Engineer: The target is a DUF2846 domain-containing protein from Sphingomonas: MWVELALLMGAALQAAAPPPIEPPPAGKARLVFYRSGSFFFGARGCSAYLEQDNRAVRMAKLGRSEFAVQDVDPGERVLSGSKSLKRPLVIEAKAGDTRYFRCEITGMSGGSRLVQAHRVEFARYRPRLDAAR

The starting design is a 77-residue minibinder: SLFEDVRRYRRERNPRELLAAVEREAARYPRGSPMYKGLLGWIRHLRRLLAAGRPLSEREYRDIDDDIDTYERVMQQ

Modelled complex:
Amino acid sequence: MWVELALLMGAALQAAAPPPIEPPPAGKARLVFYRSGSFFFGARGCSAYLEQDNRAVRMAKLGRSEFAVQDVDPGERVLSGSKSLKRPLVIEAKAGDTRYFRCEITGMSGGSRLVQAHRVEFARYRPRLDAAR
Amino acid sequence: SLFEDVRRYRRERNPRELLAAVEREAARYPRGSPMYKGLLGWIRHLRRLLAAGRPLSEREYRDIDDDIDTYERVMQQ
Repeated sequence: MWVELALLMGAALQAAAPPPIEPPPAGKARLVFYRSGSFFFGARGCSAYLEQDNRAVRMAKLGRSEFAVQDVDPGERVLSGSKSLKRPLVIEAKAGDTRYFRCEITGMSGGSRLVQAHRVEFARYRPRLDAAR
Repeated sequence: SLFEDVRRYRRERNPRELLAAVEREAARYPRGSPMYKGLLGWIRHLRRLLAAGRPLSEREYRDIDDDIDTYERVMQQ
């Protein structure tokens, strides 16, 4: 009895694993944007854009060690770290999918770019990430 | 080059020598440039870690590894 309570409290007192990213709502795909905790370009914001109606809509602006979640309709989606949609990522978003993207600062311009990432890479960073506002 | 200094850091784990290397790299750029400002953030982080005068924690070494990984990814573009 006390041992079982102590084990539960002990697990809660250890740095508990953060909650997993929940699946998207029915009929949606989920996009997860994240950024490392690096201080190299650390003060600069890293942005993610989605092409919508021939313009860039900002999906996230990430500081160090932040992530953001955006739900989109299924279909072909064009993403970029640039407001001018340079270096686009073209993805097929499917209902029920969760897709991951790392946001990086470009070294020469100080702008943003998106790189497609795997769930396993995101999971490695997740314990140190906070949701962006 | 800073790439060679990074390889030495991964082998020897000497953050003071890494700081000196990043400082030398930053000196190659104009002070108003994006690259200079980017490296300056890294320099300030390393200086803060070393200012305590104590051995770095495992978490702090992992934070340095994140800086290195990010630098390598950005510069290999």

Where do they meet?

Analyst: The binder's third and fourth helices lie against a target loop carrying Ser38, Phe39, Phe40 and Phe41. They also reach the target's Met108 in another loop, Glu104 on a strand and Arg128 on a helix. All structures and binding effects here are computed, with no experimental measurement behind them.

Engineer: What does G38Y+G41I do? In helix 3, binder Gly38 forms a backbone-to-backbone hydrogen bond with target Phe41, and binder Gly41 grazes target Phe39.

Analyst: The pair is predicted to diminish binding greatly, so the starting design remains the template, the best so far. No reliable pose emerges. Bulky side chains may hold the backbones apart, though the two effects aren't separated.

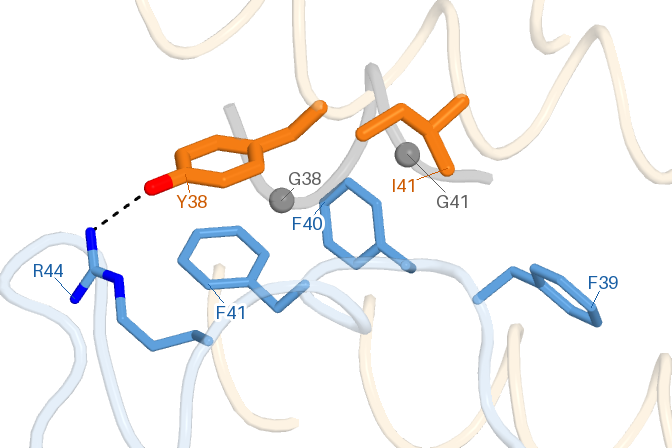
G38Y+G41I near target Phe39, Phe40, Phe41 and Arg44, with old side chains gray, new ones orange and target residues blue. Each close-up shows one of several predicted models, with close polar atoms joined by dashes; only those that persist from model to model count as bonds in the text.

Engineer: And R59E? Binder Arg59, in helix 4, has no stable target contact.

Analyst: It is predicted to be harmless but no better, and the template stays. Glu59 forms a salt bridge with target Arg128, which apparently adds little.

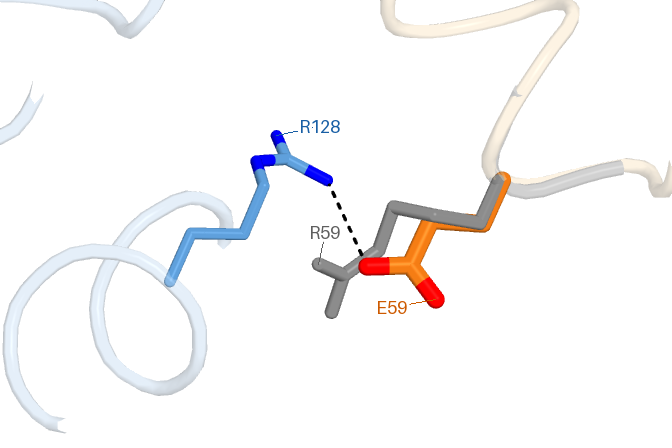
R59E near target Arg128, with the old binder laid onto the new pose.

Engineer: What about M35H+H45W, in helix 3? Binder Met35 rests against target Phe40 and Met108, and binder His45 against target Phe39.

Analyst: This variant is predicted to be very harmful and is dropped. It cannot be placed on the target with confidence. Polarity at 35 or crowding at 45 could be responsible.

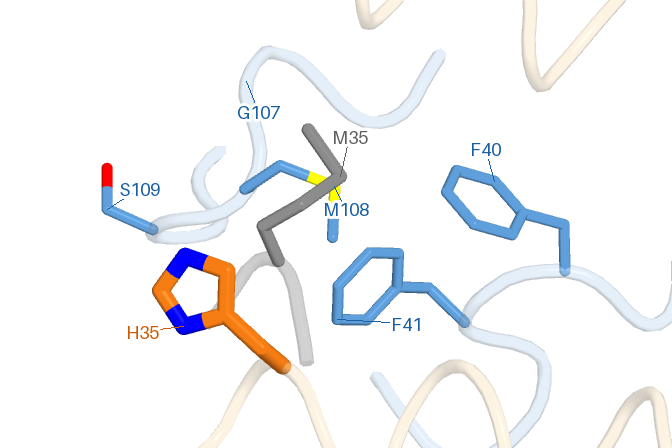
M35H with target Phe40, Phe41 and Met108.

Engineer: Suppose that methionine alone changes, as M35T?

Analyst: That is predicted to diminish binding sharply, so Met35 stays. Thr35 only brushes target Phe41 and Met108. Threonine is probably too small and polar to fill this hydrophobic patch.

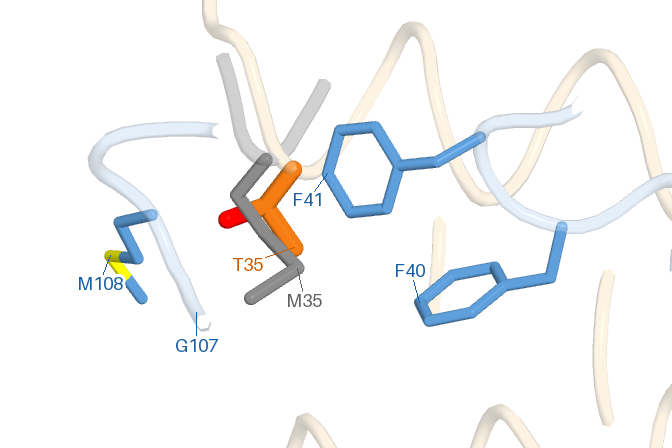
M35T beside target Phe40, Phe41 and Met108.

Engineer: How does P34A+M35I fare? It also replaces neighboring binder Pro34, which lightly touches target Phe41, Met108 and Ser109.

Analyst: The pair is predicted to be harmless, without displacing the template. Ala34 makes only glancing contacts, while Ile35 keeps the packing against target Phe40 and Met108. Other contacts shift, and binder Gly38 loses its backbone hydrogen bond. The contrast with threonine suggests that hydrophobic bulk matters at 35.

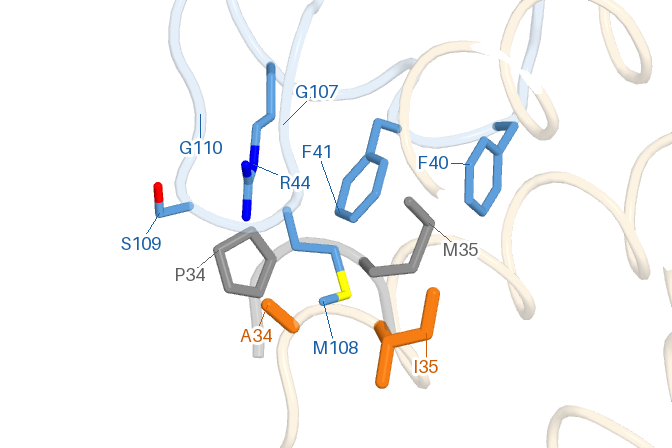
P34A+M35I among target Phe40, Phe41, Arg44, Met108 and Ser109.

Engineer: What of G38F+R48L? Binder Gly38 bonds to the backbone of target Phe41, and Arg48, further along helix 3, skims target Phe39.

Analyst: It is predicted to be strongly harmful and is discarded. With no dependable pose, I can only suspect that the new ring crowds the target loop.

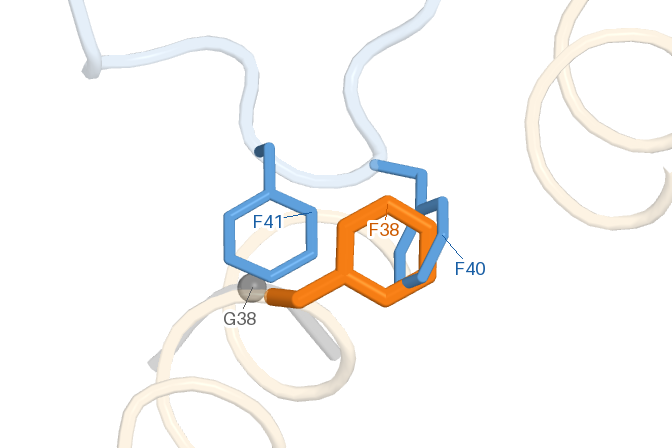
G38F near target Phe40 and Phe41, with the variant laid onto the earlier design's pose.

Engineer: And G38L by itself, at that same backbone contact?

Analyst: Leucine is predicted to diminish binding severely, so Gly38 is retained. The pose is again uncertain, but this time position 38 is isolated. Such a close approach of backbones probably leaves no room for a large side chain.

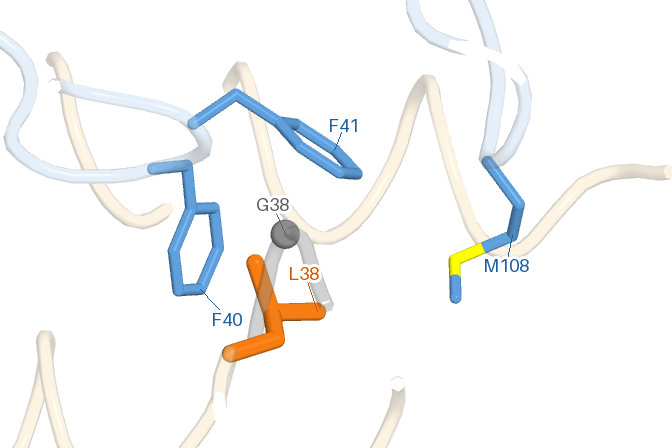
G38L with target Phe40, Phe41 and Met108.

Engineer: What happens with R73Q, in helix 4? Binder Arg73 forms a salt bridge with target Glu104 and also lies against target Arg102.

Analyst: It is predicted to boost binding, and this variant becomes the template. Gln73 packs against target Glu104 and hydrogen-bonds to it. Binder Asp66 gains packing with target Ser36 and Ser38, and binder Thr70 with target Phe40. A neutral amide plausibly keeps the polar contact while relieving repulsion between the arginines.

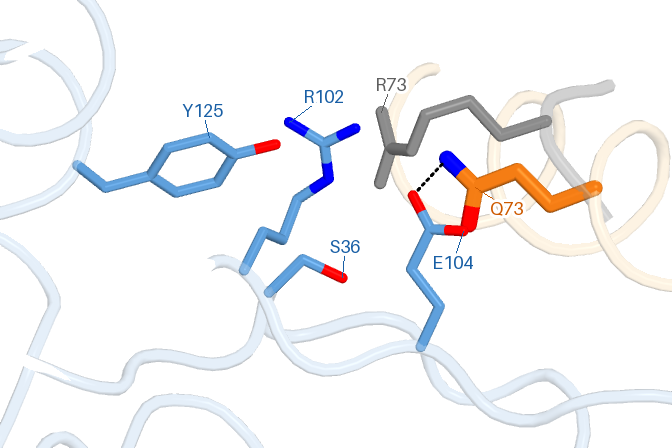
R73Q among target Ser36, Arg102, Glu104 and Tyr125.

Engineer: How about T70D? In this template, Thr70 on helix 4 hydrogen-bonds to target Ser38 and leans on Ser38 and Phe40.

Analyst: The substitution is predicted to be very harmful and is not kept. Asp70 preserves the serine contacts but loses target Phe40, and the salt bridge from binder Asp63 to target Arg128 disappears. Threonine's methyl group likely suits the aromatic ring better than a charge does.

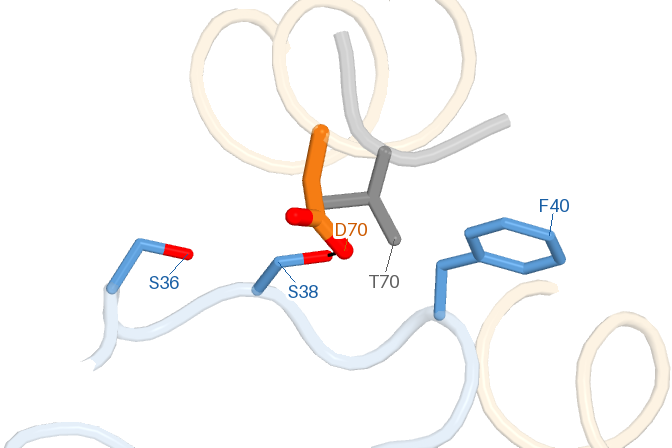
T70D beside target Ser36, Ser38 and Phe40.

Engineer: What does H45L do where binder His45 meets target Phe39?

Analyst: It is predicted to diminish binding greatly, so histidine stays. Leu45 still contacts Phe39, but the interface shifts elsewhere, and binder Asp63 loses its salt bridge. Histidine's compact ring may fit better, although the local contacts don't explain so large an effect.

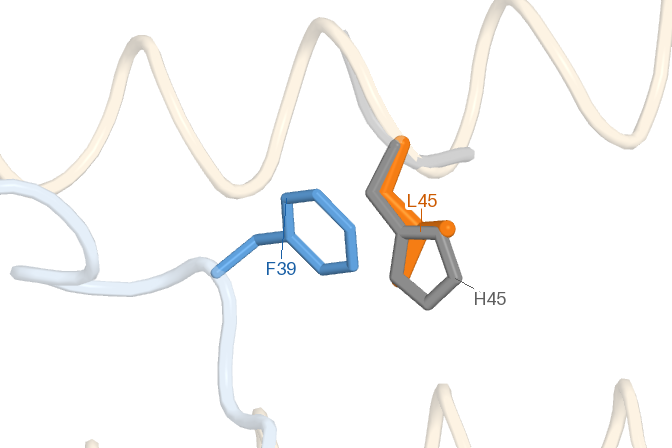
H45L next to target Phe39.

Engineer: And R48E? Binder Arg48 has only that faint contact with target Phe39.

Analyst: Reversing the charge is predicted to be harmful, and the template keeps arginine. Glu48 makes no lasting target contact. Losing so light a touch doesn't clearly explain the result.

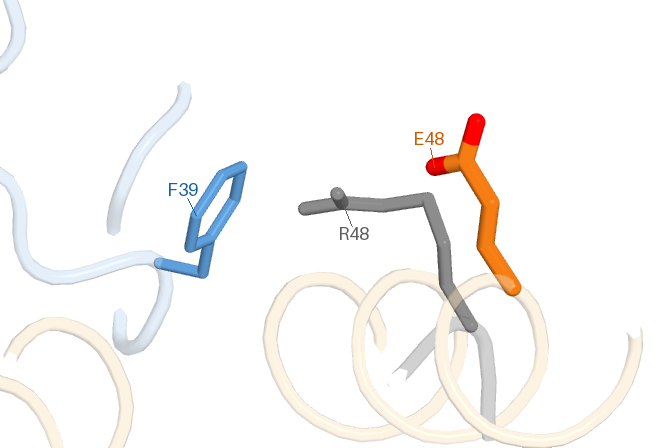
R48E near target Phe39.

Engineer: What about L49R+T70D? Binder Leu49, in helix 3, has no regular target partner, while binder Thr70 engages target Ser38 and Phe40.

Analyst: Together they are predicted to diminish binding steeply and are set aside. No trustworthy pose results. T70D alone is already predicted to be damaging, so the effect of L49R is unknown.

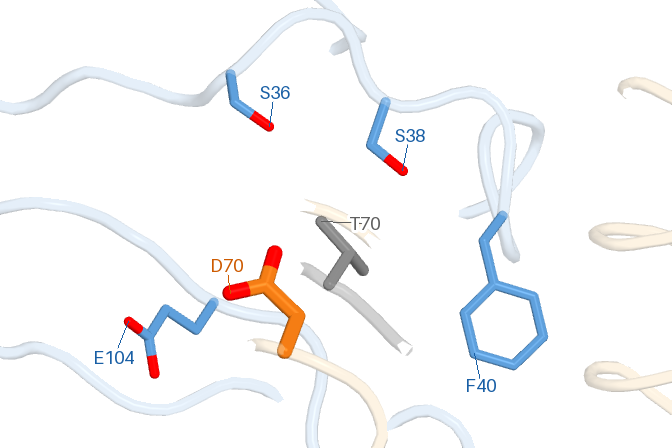
T70D near target Ser36, Ser38, Phe40 and Glu104, with the variant laid onto the earlier design's pose.

Engineer: How does R59E+Y71R compare? Binder Arg59 now grazes target Arg128, and Tyr71, also in helix 4, presses against target Phe40.

Analyst: This pair is predicted to be highly harmful, leaving the template unchanged. Its placement is unresolved. R59E is predicted to be harmless in the starting design, so suspicion falls on trading an aromatic ring for a charge beside Phe40.

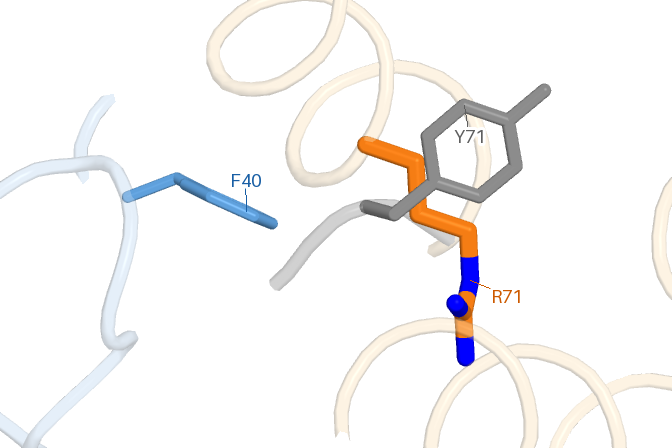
Y71R next to target Phe40.

Engineer: What does Q77M do? Gln77, in the loop at the binder's end, lies against target Gly107.

Analyst: It is predicted to leave binding about the same, so the template keeps glutamine. Met77 only skims target Arg113. The end of the chain is probably flexible enough that its packing counts for little.

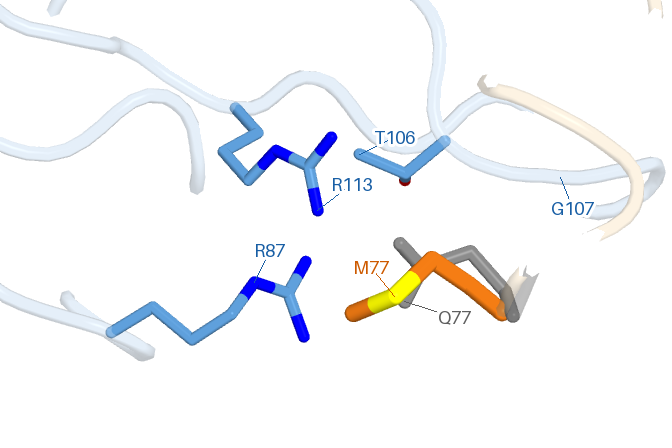
Q77M near target Arg87, Thr106, Gly107 and Arg113.

Engineer: And R59Q+Y71I, where binder Arg59 brushes target Arg128 and binder Tyr71 rests on target Phe40?

Analyst: It is predicted to diminish binding greatly and is dropped. There is no reliable pose to inspect. Hydrophobicity alone may not replace tyrosine's broad ring, though neither this variant nor R59E+Y71R isolates position 71.

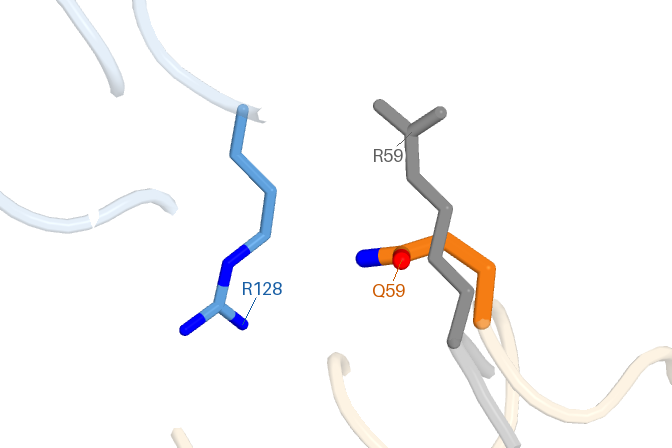
R59Q near target Arg128.

Engineer: What about D63Y+Q73Y, both in helix 4? Binder Asp63 forms a salt bridge with target Arg128, and binder Gln73 touches and hydrogen-bonds to target Glu104.

Analyst: The two substitutions together are predicted to be very harmful, and neither is carried forward. Tyr63 leans on target Arg128 without the salt bridge, while Tyr73 keeps both kinds of contact with target Glu104. The cost may come from losing a polar partner for Arg128 or from accommodating two large rings, and this variant cannot distinguish them.

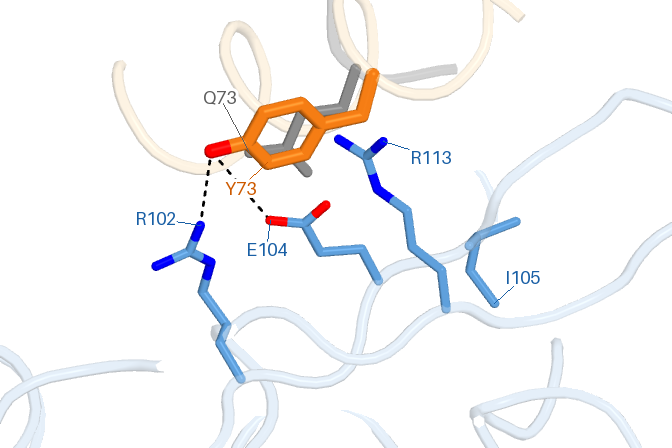
Q73Y among target Arg102, Glu104, Ile105 and Arg113.

Engineer: How does P15V+D63N fare? Binder Pro15, in helix 2, has no persistent target contact, and binder Asp63 pairs with target Arg128.

Analyst: This variant is predicted to be helpful and becomes the template. Val15 likewise makes no regular contact. Asn63 replaces the salt bridge with a hydrogen bond to target Arg128, and binder Asp66 loses its packing with target Tyr125. A small polar group may be enough at 63, and removing proline could steady helix 2, but neither substitution can be credited alone.

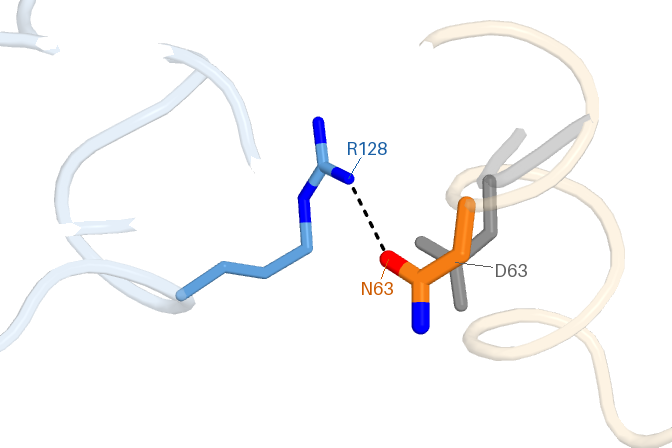
D63N beside target Arg128.

Engineer: And D67S? Binder Asp67, in helix 4, hydrogen-bonds to target Ser38 and to the backbone of target Phe39.

Analyst: Serine is predicted to boost binding, so it joins the template. Ser67 keeps the bond to the Phe39 backbone and gives up the one to Ser38. Binder Trp42 and Asn63 gain packing with target Phe39, and binder Arg62 with target Arg128. Meanwhile, binder Thr70 and Val74 lose packing with target Ser38 and Phe41, respectively. A smaller, uncharged side chain probably lets the aromatic loop settle closer without burying a carboxylate.

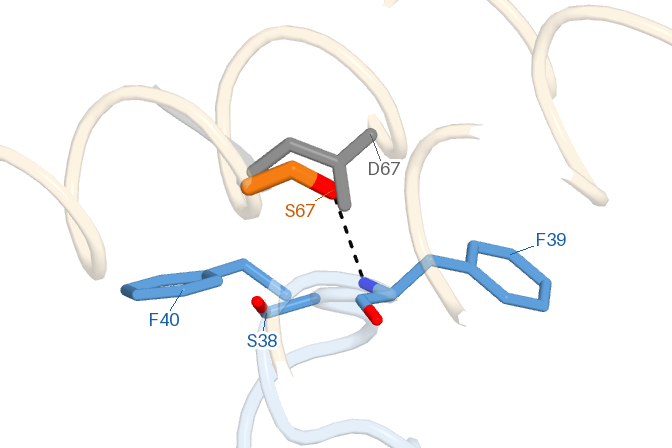
D67S beside target Ser38, Phe39 and Phe40.

Engineer: Which design comes out best overall?

Analyst: The one carrying P15V+D63N+D67S+R73Q, a combination predicted to boost binding greatly over the start, with a confidently modelled interface. Its sequence is: SLFEDVRRYRRERNVRELLAAVEREAARYPRGSPMYKGLLGWIRHLRRLLAAGRPLSEREYRNIDDSIDTYEQVMQQ

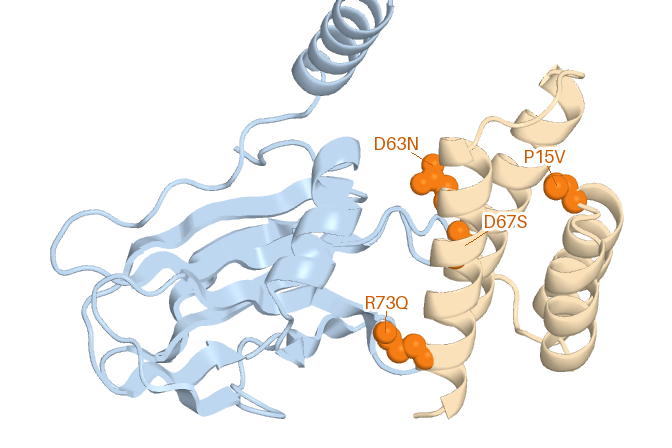
The whole final complex, with the target pale blue, the binder pale orange and the side chains that differ from the start as orange spheres.

Engineer: So what does this target want from a binder?

Analyst: The predictions favor a close, largely hydrophobic fit around target Phe39, Phe40, Phe41 and Met108. On binder helix 3, that means a sizeable nonpolar residue at 35, glycine at 38 where the backbones meet, and histidine at 45. On helix 4, it means threonine at 70, serving both target Ser38 and Phe40, and probably tyrosine at 71. Binder Leu39, Trp42 and Val74 also line this patch, though no variant tests them.

Around that core, the predictions favor neutral hydrogen-bonding side chains: binder Ser67 at the backbone of target Phe39, binder Gln73 beside target Glu104 and Ile105, and possibly binder Asn63 at target Arg128, with which binder Asp66 still forms a salt bridge. They argue against bulk at 38, a small polar residue at 35, leucine at 45 and negative charge at 48 or 70. They also give no reason to add salt bridges for their own sake, since the best design gives up two.